Reading a nanobody interface, mutation by mutation

This site poses a mixed chemical problem: aromatic and aliphatic side chains lie among charged ones, so a binder has to cover oily surface without stranding polar groups. The target is a glutaredoxin domain-containing protein from Actinomycetes, possibly just one domain of it. All structures and outcomes here are computed, and none has been tested experimentally.

Target: MPDLTRTMSHRDDALRVVMWTKPGCAACARTEKLLTRHDVPVLEEDMTAEILQFAADMGFREAPVVLGVRPDGTSTWWAGLDFTRIAEFVGLARKERDHV

Starting nanobody: QVQLQESGGGLVQAGGSLRLSCTTSGLSLGRSVLSWFRQAPGEEREFVGAIMWSYRSTDYADSVKGRFTISRDNAKNTFYLQMNSLKTEDTAVYYCAAFDIWLRRRAKPKYYWGQGTQVTVSS

In silico complex, binder last:
């Protein structure tokens, strides 16, 4: 198994997804499964007060709260099960692998 | 050392316009969620609006939709709040904020805040 988590710990601009989750969250489980099935590096974190406040401010009302970091250093946030964002990051992961 | 500083506040008549600026240092505006909040005396801080570099679902508070617009100029490390059709209810101290994360250092996600600028709308 390639050690994609080791690569993620050393760079701000490495492709990865960070998910803030809560217990019993079906959307969290499905998001994680779809991303990891397609070799997107995923870090899971427990929901925190700072993330809950940020989510409230942004109008995010669903779990997971998700940060996607792209290879060009840009990022995006989303909440809940978002197939468009999942497909985007799946595509980015395939592109990164093909460059090797 | 992240710093945010608002400018452009002042006194304006109802129906008028004003543009606030938030000059930043120590941030990557392309990674941050850039936002404006306001607080009137005796009130809780109220979200006004936010903008993300690559996501379009960031929204404005219902009370300001259609009147206020957030924009940014990455070259100047500055983002803006354009306020049109101002009402006396818009009187408040306006704060800029950025929400950012430094994953390389395992830093927790964090809001960074400016000091505030007064906007007073007279009838």
């Amino acid at each position: 198994m390639p050690d994609l988590t080791r690569t993620m710990s050393h760079r701000d601009d490495a492709l990865r997804v960070v998910m803030w989750t809560k217990p019993g969250c079906a959307a969290c489980a499905r998001t994680e499964k779809l991303l990891t099935r397609h070799d997107v590096p995923v870090l899971e974190e427990d929901m925190t007060a700072e993330i809950l406040q940020f989510a409230a401010d942004m109008g995010f009302r669903e779990a997971p709260v998700v940060l996607g970091v792209r290879p060009d250093g840009t990022s995006t946030w989303w909440a809940g099960l978002d197939f468009t964002r999942i497909a985007e990051f799946v595509g980015l992961a395939r592109k990164e692998r093909d460059h090797v | 050392q992240v710093q945010l500083q608002e400018s452009g506040g002042g006194l304006v008549q109802a129906g008028g316009s004003l543009r606030l600026s938030c000059t930043t240092s120590g941030l990557s505006l392309g990674r941050s969620v850039l936002s404006w909040f306001r607080q009137a005396p005796g009130e809780e801080r109220e979200f006004v609006g936010a903008i993300m570099w690559s996501y379009r679902s960031t929204d404005y508070a219902d009370s300001v939709k259609g009147r206020f617009t957030i924009s940014r100029d990455n070259a100047k490390n500055t983002f803006y709040l354009q306020m049109n059709s101002l009402k006396t209810e818009d009187t408040a101290v306006y704060y800029c904020a950025a929400f950012d994360i430094w994953l390389r250092r395992r830093a927790k996600p964090k809001y960074y805040w400016g000091q505030g600028t007064q906007v007073t709308v007279s009838s």

Numbering is sequential along each chain, rather than by an antibody scheme. Mutations are always in the binder, and residues are the binder's unless marked as the target's. Each variant is built on and compared with the baseline, the best design so far.

Q: My budget only covers predicted improvements. Does R104W with Y111W qualify?

A: It doesn't; predicted binding falls sharply. In CDR3, Arg104 forms a salt bridge with target Asp12, while Tyr111 rests on target Phe54 and hydrogen-bonds to target Asp57. With two tryptophans, no reliable pose emerges, and either could be responsible.

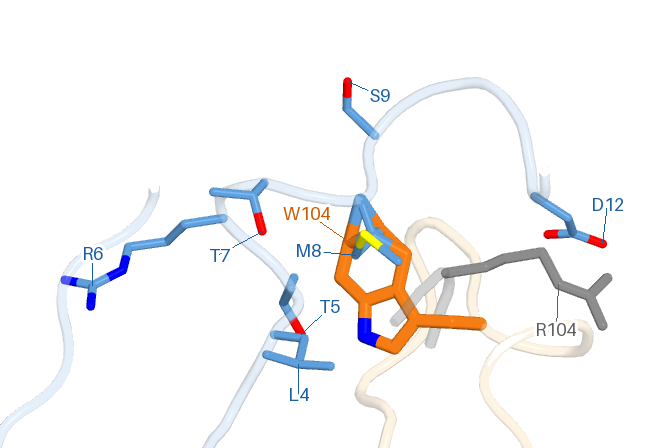
R104W near target Thr7, Ser9 and Asp12, with the old side chain gray, the new one orange and target residues blue. Here and below, any dashes link polar atoms that lie close in one sampled model; some don't hold up in repeat predictions, and the text doesn't count them.

Q: R106N with Y111N: good idea or bad?

A: Bad; predicted binding plunges. Arg106 in CDR3 has no lasting target contact, so suspicion falls on Tyr111: asparagine offers no ring for target Phe54. The model cannot place this variant confidently.

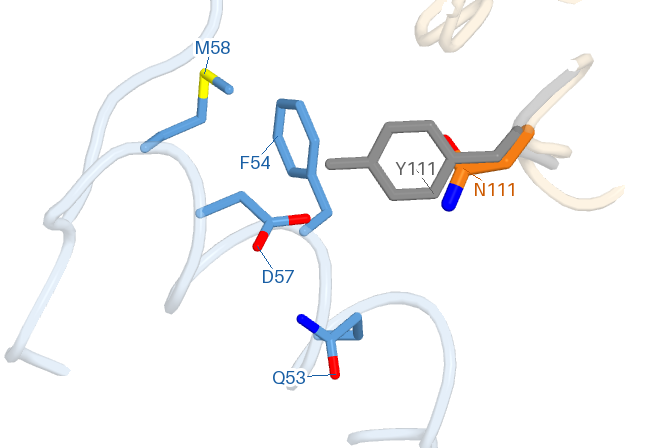
Y111N, overlaid on the earlier pose, near target Phe54 and Asp57.

Q: Assume R106S and Y111E are introduced. Is binding predicted to drop?

A: Yes, steeply, leaving no dependable pose. Glutamate would put a negative charge beside target Asp57, where tyrosine donates a hydrogen bond. Repulsion is plausible, though position 106 changes too.

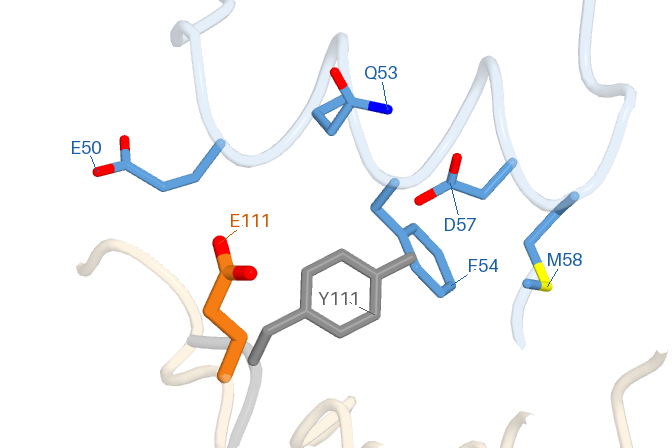
Y111E, overlaid on the earlier pose, near target Glu50, Phe54 and Asp57.

Q: Does L103F with R104K earn a place in the budget?

A: It doesn't; predicted binding is flat. In CDR3, Leu103 lies against target Arg16 and Val18; phenylalanine keeps the first and trades the second for target Leu67 and Val69. Lys104 retains the charge but loses the salt bridge, merely grazing target His10.

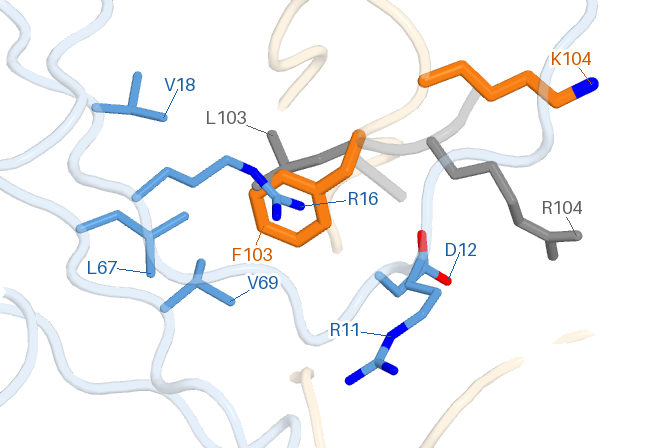
L103F and R104K near target Asp12, Arg16, Leu67 and Val69.

Q: How about R31G with Y55G, good idea or bad?

A: Bad; modelled binding drops heavily, and the pose becomes uncertain. Arg31 in CDR1 only brushes target Asp12, Gly73 and Ser75, and Tyr55 in CDR2 only brushes target Thr76, Trp77 and Arg85. Such light contacts don't explain the loss.

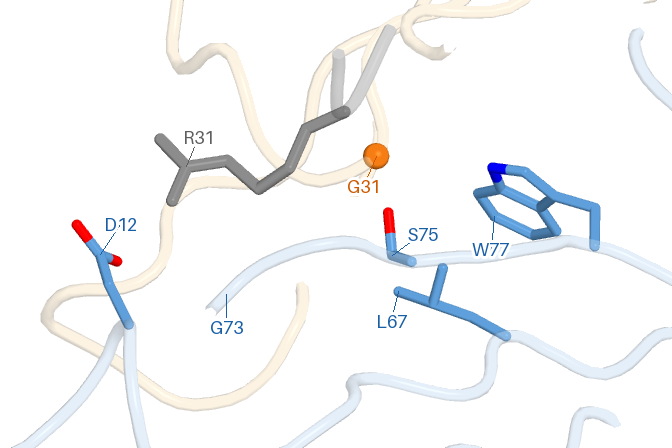
R31G near target Asp12, Gly73 and Ser75.

Q: Suppose we make W53L. Is binding predicted to drop?

A: No, it should stay level. Trp53 in CDR2 leans on target Thr74, and leucine on target Ser75 instead, while Leu103 slips off target Val18. A large ring seems unnecessary here.

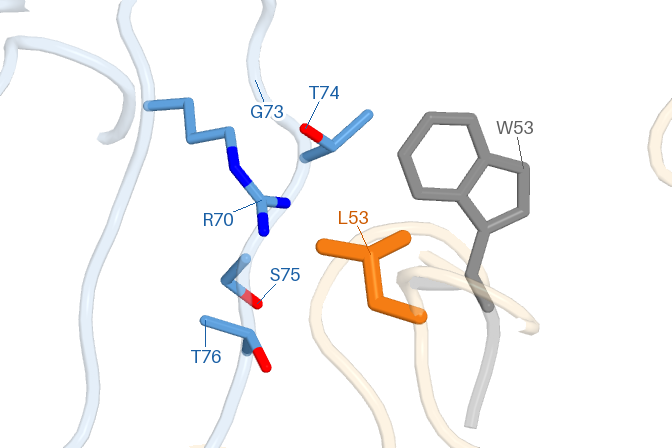
W53L near target Thr74 and Ser75.

Q: Is Y55F worth paying for?

A: No; predicted binding goes down, with no trustworthy pose. Only the hydroxyl is removed, suggesting that it matters beside target Thr76, Trp77 and Arg85, although the baseline shows no hydrogen bond from it.

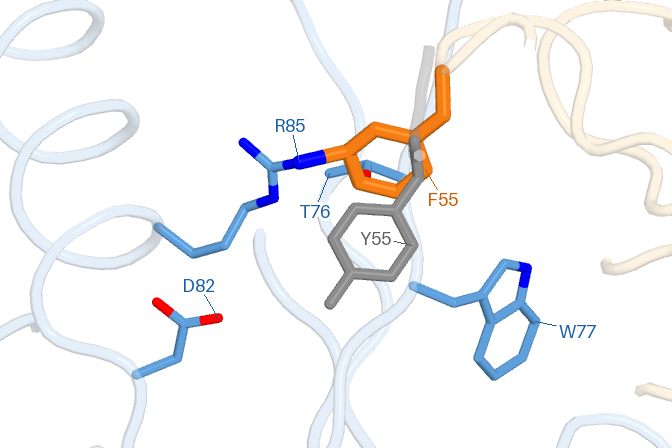
Y55F near target Thr76, Trp77 and Arg85.

Q: R104I with Y111E: good idea or bad?

A: Bad; computed binding falls a long way, and no pose is convincing. Isoleucine cannot form the salt bridge to target Asp12, and glutamate again replaces the tyrosine facing target Asp57. Their effects can't be separated.

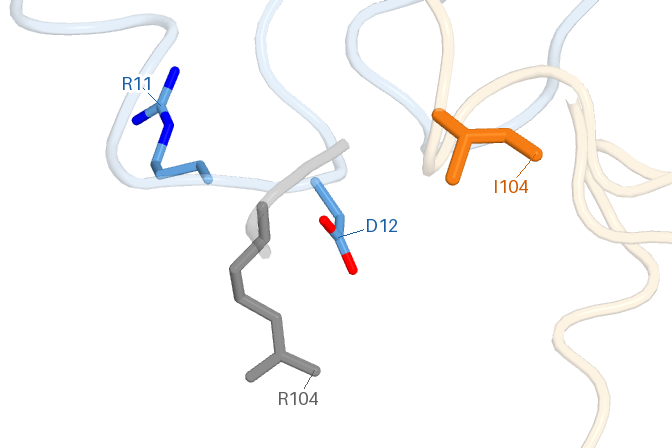
R104I, overlaid on the earlier pose, near target Arg11 and Asp12.

Q: Assume L103Y and R104G go in. Is binding predicted to drop?

A: No, it is predicted to hold. Tyr103 keeps leucine's partners and adds target Arg11 and Leu67, while Gly104 makes no stable contact. The salt bridge looks dispensable, unless the new ring compensates.

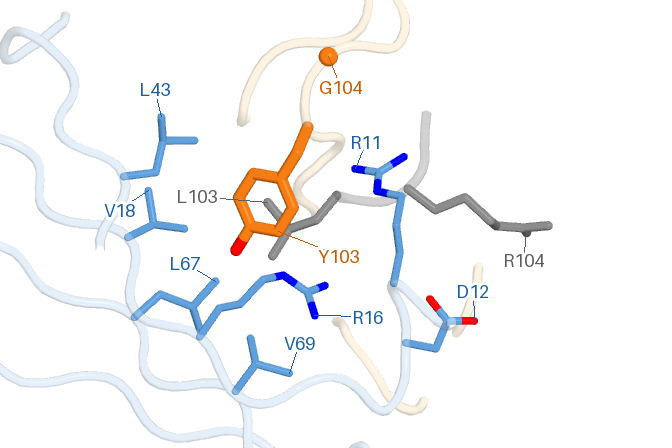
L103Y and R104G near target Arg11, Asp12, Arg16, Val18 and Leu67.

Q: Does Y111W alone qualify for the budget?

A: It doesn't; predicted binding drops sharply, without a credible pose. Aromatic character is apparently not enough: tyrosine's shape probably lets it cover target Phe54 while its hydroxyl reaches target Asp57.

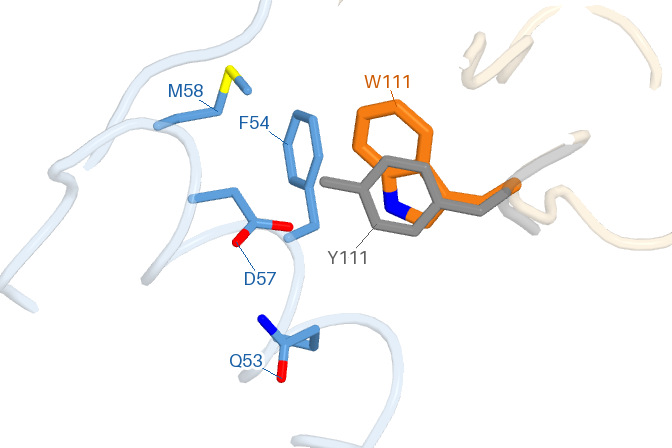
Y111W, overlaid on the earlier pose, near target Phe54 and Asp57.

Q: And Y55G alone, good idea or bad?

A: Bad; predicted binding slumps and the pose is unresolved. The loss exceeds phenylalanine's, hinting that both ring and hydroxyl count, perhaps by supporting CDR2, since Tyr55 hardly meets the target.

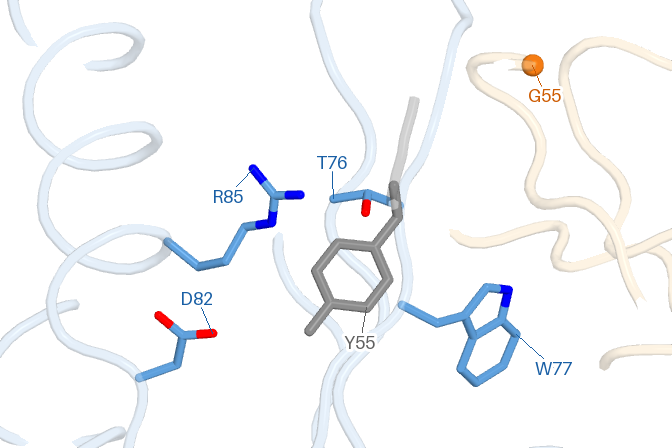
Y55G, overlaid on the earlier pose, near target Thr76, Trp77 and Arg85.

Q: Suppose A107I is introduced. Is binding predicted to drop?

A: No, it's predicted to rise. Ala107 in CDR3 has no regular partner, whereas isoleucine reaches target Val18, Leu43 and Glu45, probably burying oily strand surface. The pose shifts: Arg31 gains a salt bridge with target Asp12, and Leu103 leaves target Val18. This variant becomes the baseline.

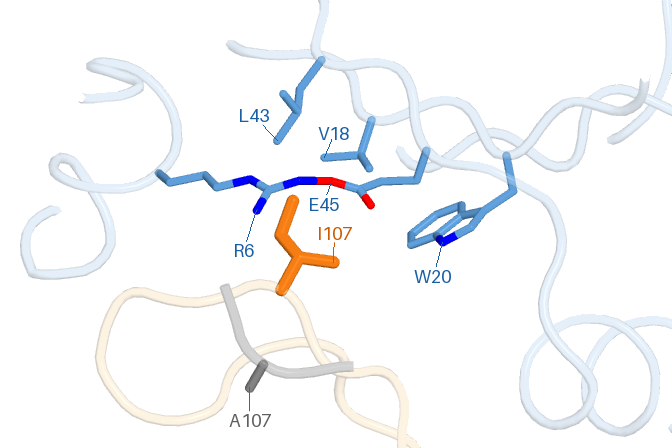
A107I, with the old binder overlaid on the new pose, near target Val18, Leu43 and Glu45.

Q: Does R105T deserve the budget?

A: It doesn't; modelled binding is flat. Arg105 in CDR3 skims target Thr7, and threonine settles against target His10. This loop contact seems to add little, so the baseline stays.

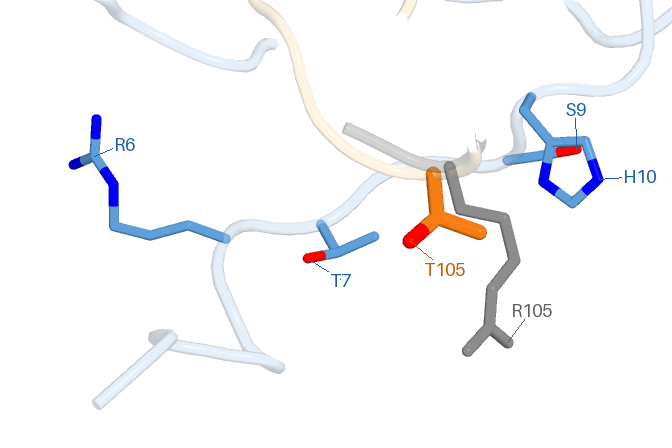
R105T near target Thr7 and His10.

Q: Y55D with Y111R: good idea or bad?

A: Bad; predicted binding falls steeply, with no reliable pose. Tyr55 now rests on target Arg85, and Tyr111 has added a backbone hydrogen bond to target Glu50. The new charges look complementary to target Arg85 and Asp57, but apparently cannot replace both tyrosines.

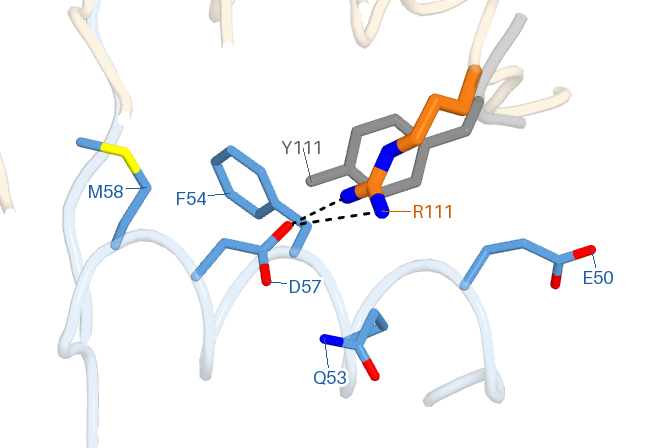
Y111R near target Glu50, Phe54 and Asp57.

Q: Assume V33I is made. Is binding predicted to drop?

A: Yes, by a lot, and the pose is in doubt. Val33 in CDR1 nestles against Phe54 and Met58 on the target's helix. One extra carbon probably overcrowds a snug fit.

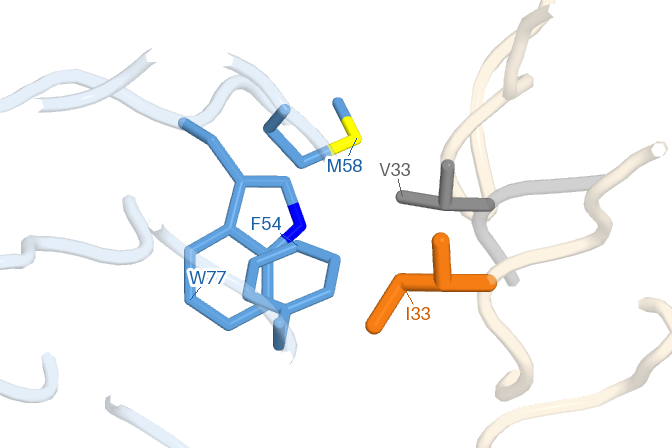
V33I near target Phe54, Met58 and Trp77.

Q: Does G30S with R104G make the budget?

A: It qualifies; predicted binding goes up, and both mutations join the baseline. Position 30 in CDR1 has no persistent contact before or after, and Gly104 gives up arginine's faint touch on target Ser9. Arg105 now meets target His10, but the contacts hardly explain the gain, and neither mutation can claim it alone.

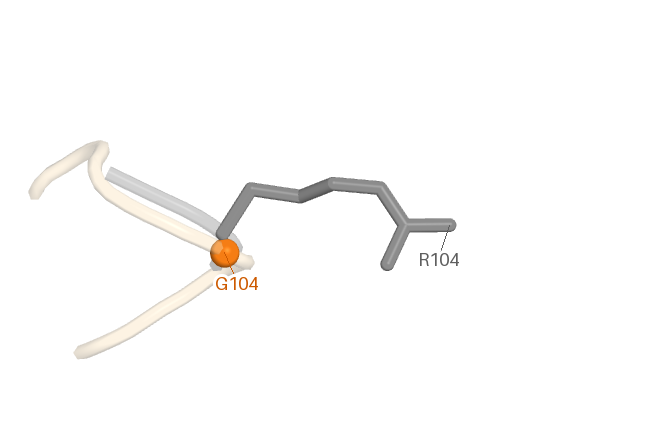
R104G, with no target residue close enough to draw.

Q: R31G with P109A: good idea or bad?

A: Neither, really; predicted binding holds steady. Gly31 swaps the salt bridge for a backbone hydrogen bond to target Trp77. In CDR3, Ala109 keeps proline's contact with target Ile51 but loses target Trp20. As the pose shifts, Ile101 leaves target Trp20 and Arg105 leaves target His10. Gains and losses may cancel; neither mutation is kept.

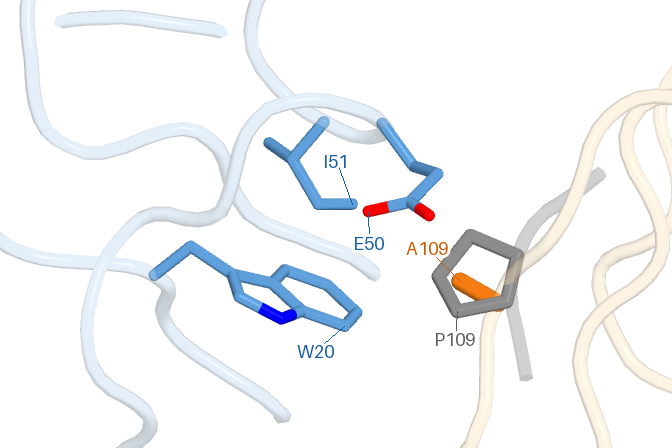
P109A near target Trp20, Glu50 and Ile51.

Q: Suppose I101V and R106K go in. Is binding predicted to drop?

A: No, it's predicted to rise, and both enter the baseline. Val101 in CDR3 keeps isoleucine's partners, target Trp20, Leu67 and Trp77, while Lys106 sheds a glancing contact with target Thr5. Ile107 now reaches target Trp20 as well. The loop may sit more closely, though the credit can't be divided.

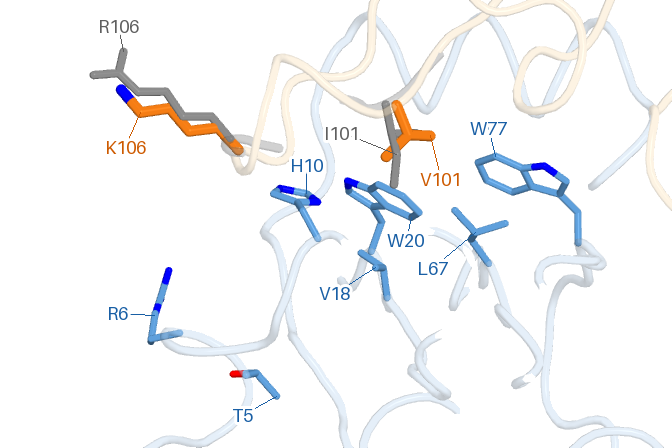
I101V and R106K near target Thr5, Trp20, Leu67 and Trp77.

Q: Does V101R qualify for the budget?

A: It doesn't; predicted binding falls sharply. Arginine loses valine's hydrophobic contacts, probably because a long, charged side chain suits that patch poorly. The pose shifts: Pro109 picks up target Trp77, but Ile107 leaves target Val18 and Leu43, and Ser54 in CDR2 loses its hydrogen bond to the backbone of target Ser75.

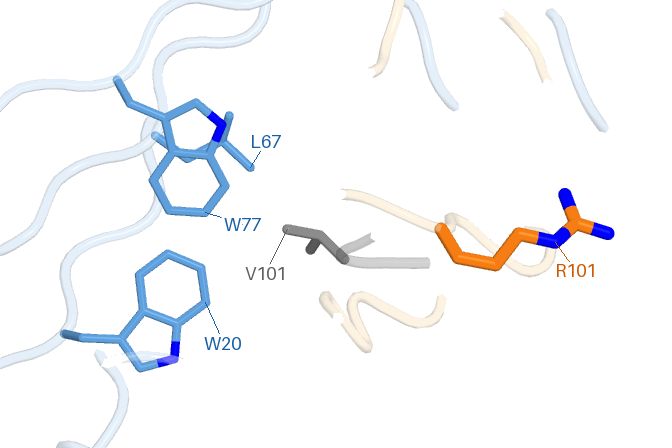
V101R near target Trp20, Leu67 and Trp77.

The best design carries G30S, I101V, R104G, R106K and A107I. It is predicted to bind far better than the starting nanobody, with moderate confidence in the modelled interface.

Final nanobody: QVQLQESGGGLVQAGGSLRLSCTTSGLSLSRSVLSWFRQAPGEEREFVGAIMWSYRSTDYADSVKGRFTISRDNAKNTFYLQMNSLKTEDTAVYYCAAFDVWLGRKIKPKYYWGQGTQVTVSS

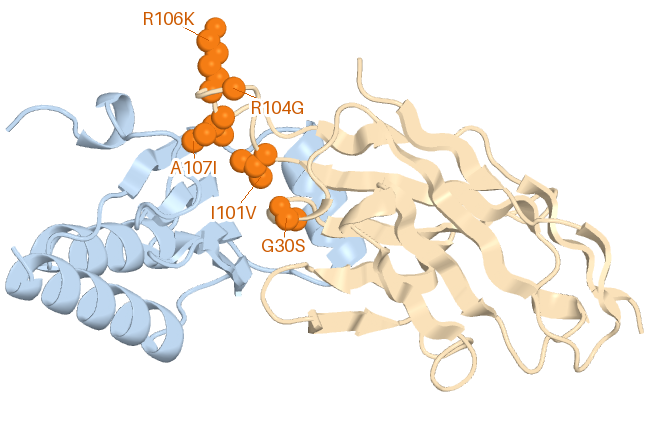
The final complex, with the target pale blue, the binder pale orange and side chains that differ from the start as orange spheres.

On the target's strands, the predictions favor branched hydrophobic side chains: valine or isoleucine at 101 against target Trp20, Leu67 and Trp77, and isoleucine at 107 against target Val18, Trp20, Leu43 and Glu45. On the helix, they favor compact Val33 against target Phe54 and Met58, and Tyr111 bridging target Phe54 and Asp57. They also favor Tyr55, which in the final model hydrogen-bonds to target Arg70. Phe37, Phe47 and Phe99 add helix packing, but no variant tests them.

Positions 53 and 103 to 105 look more forgiving, and salt bridges to target Asp12 seem optional. The predictions argue against replacing Tyr55 or Tyr111, enlarging Val33, or putting arginine into the oily patch at 101.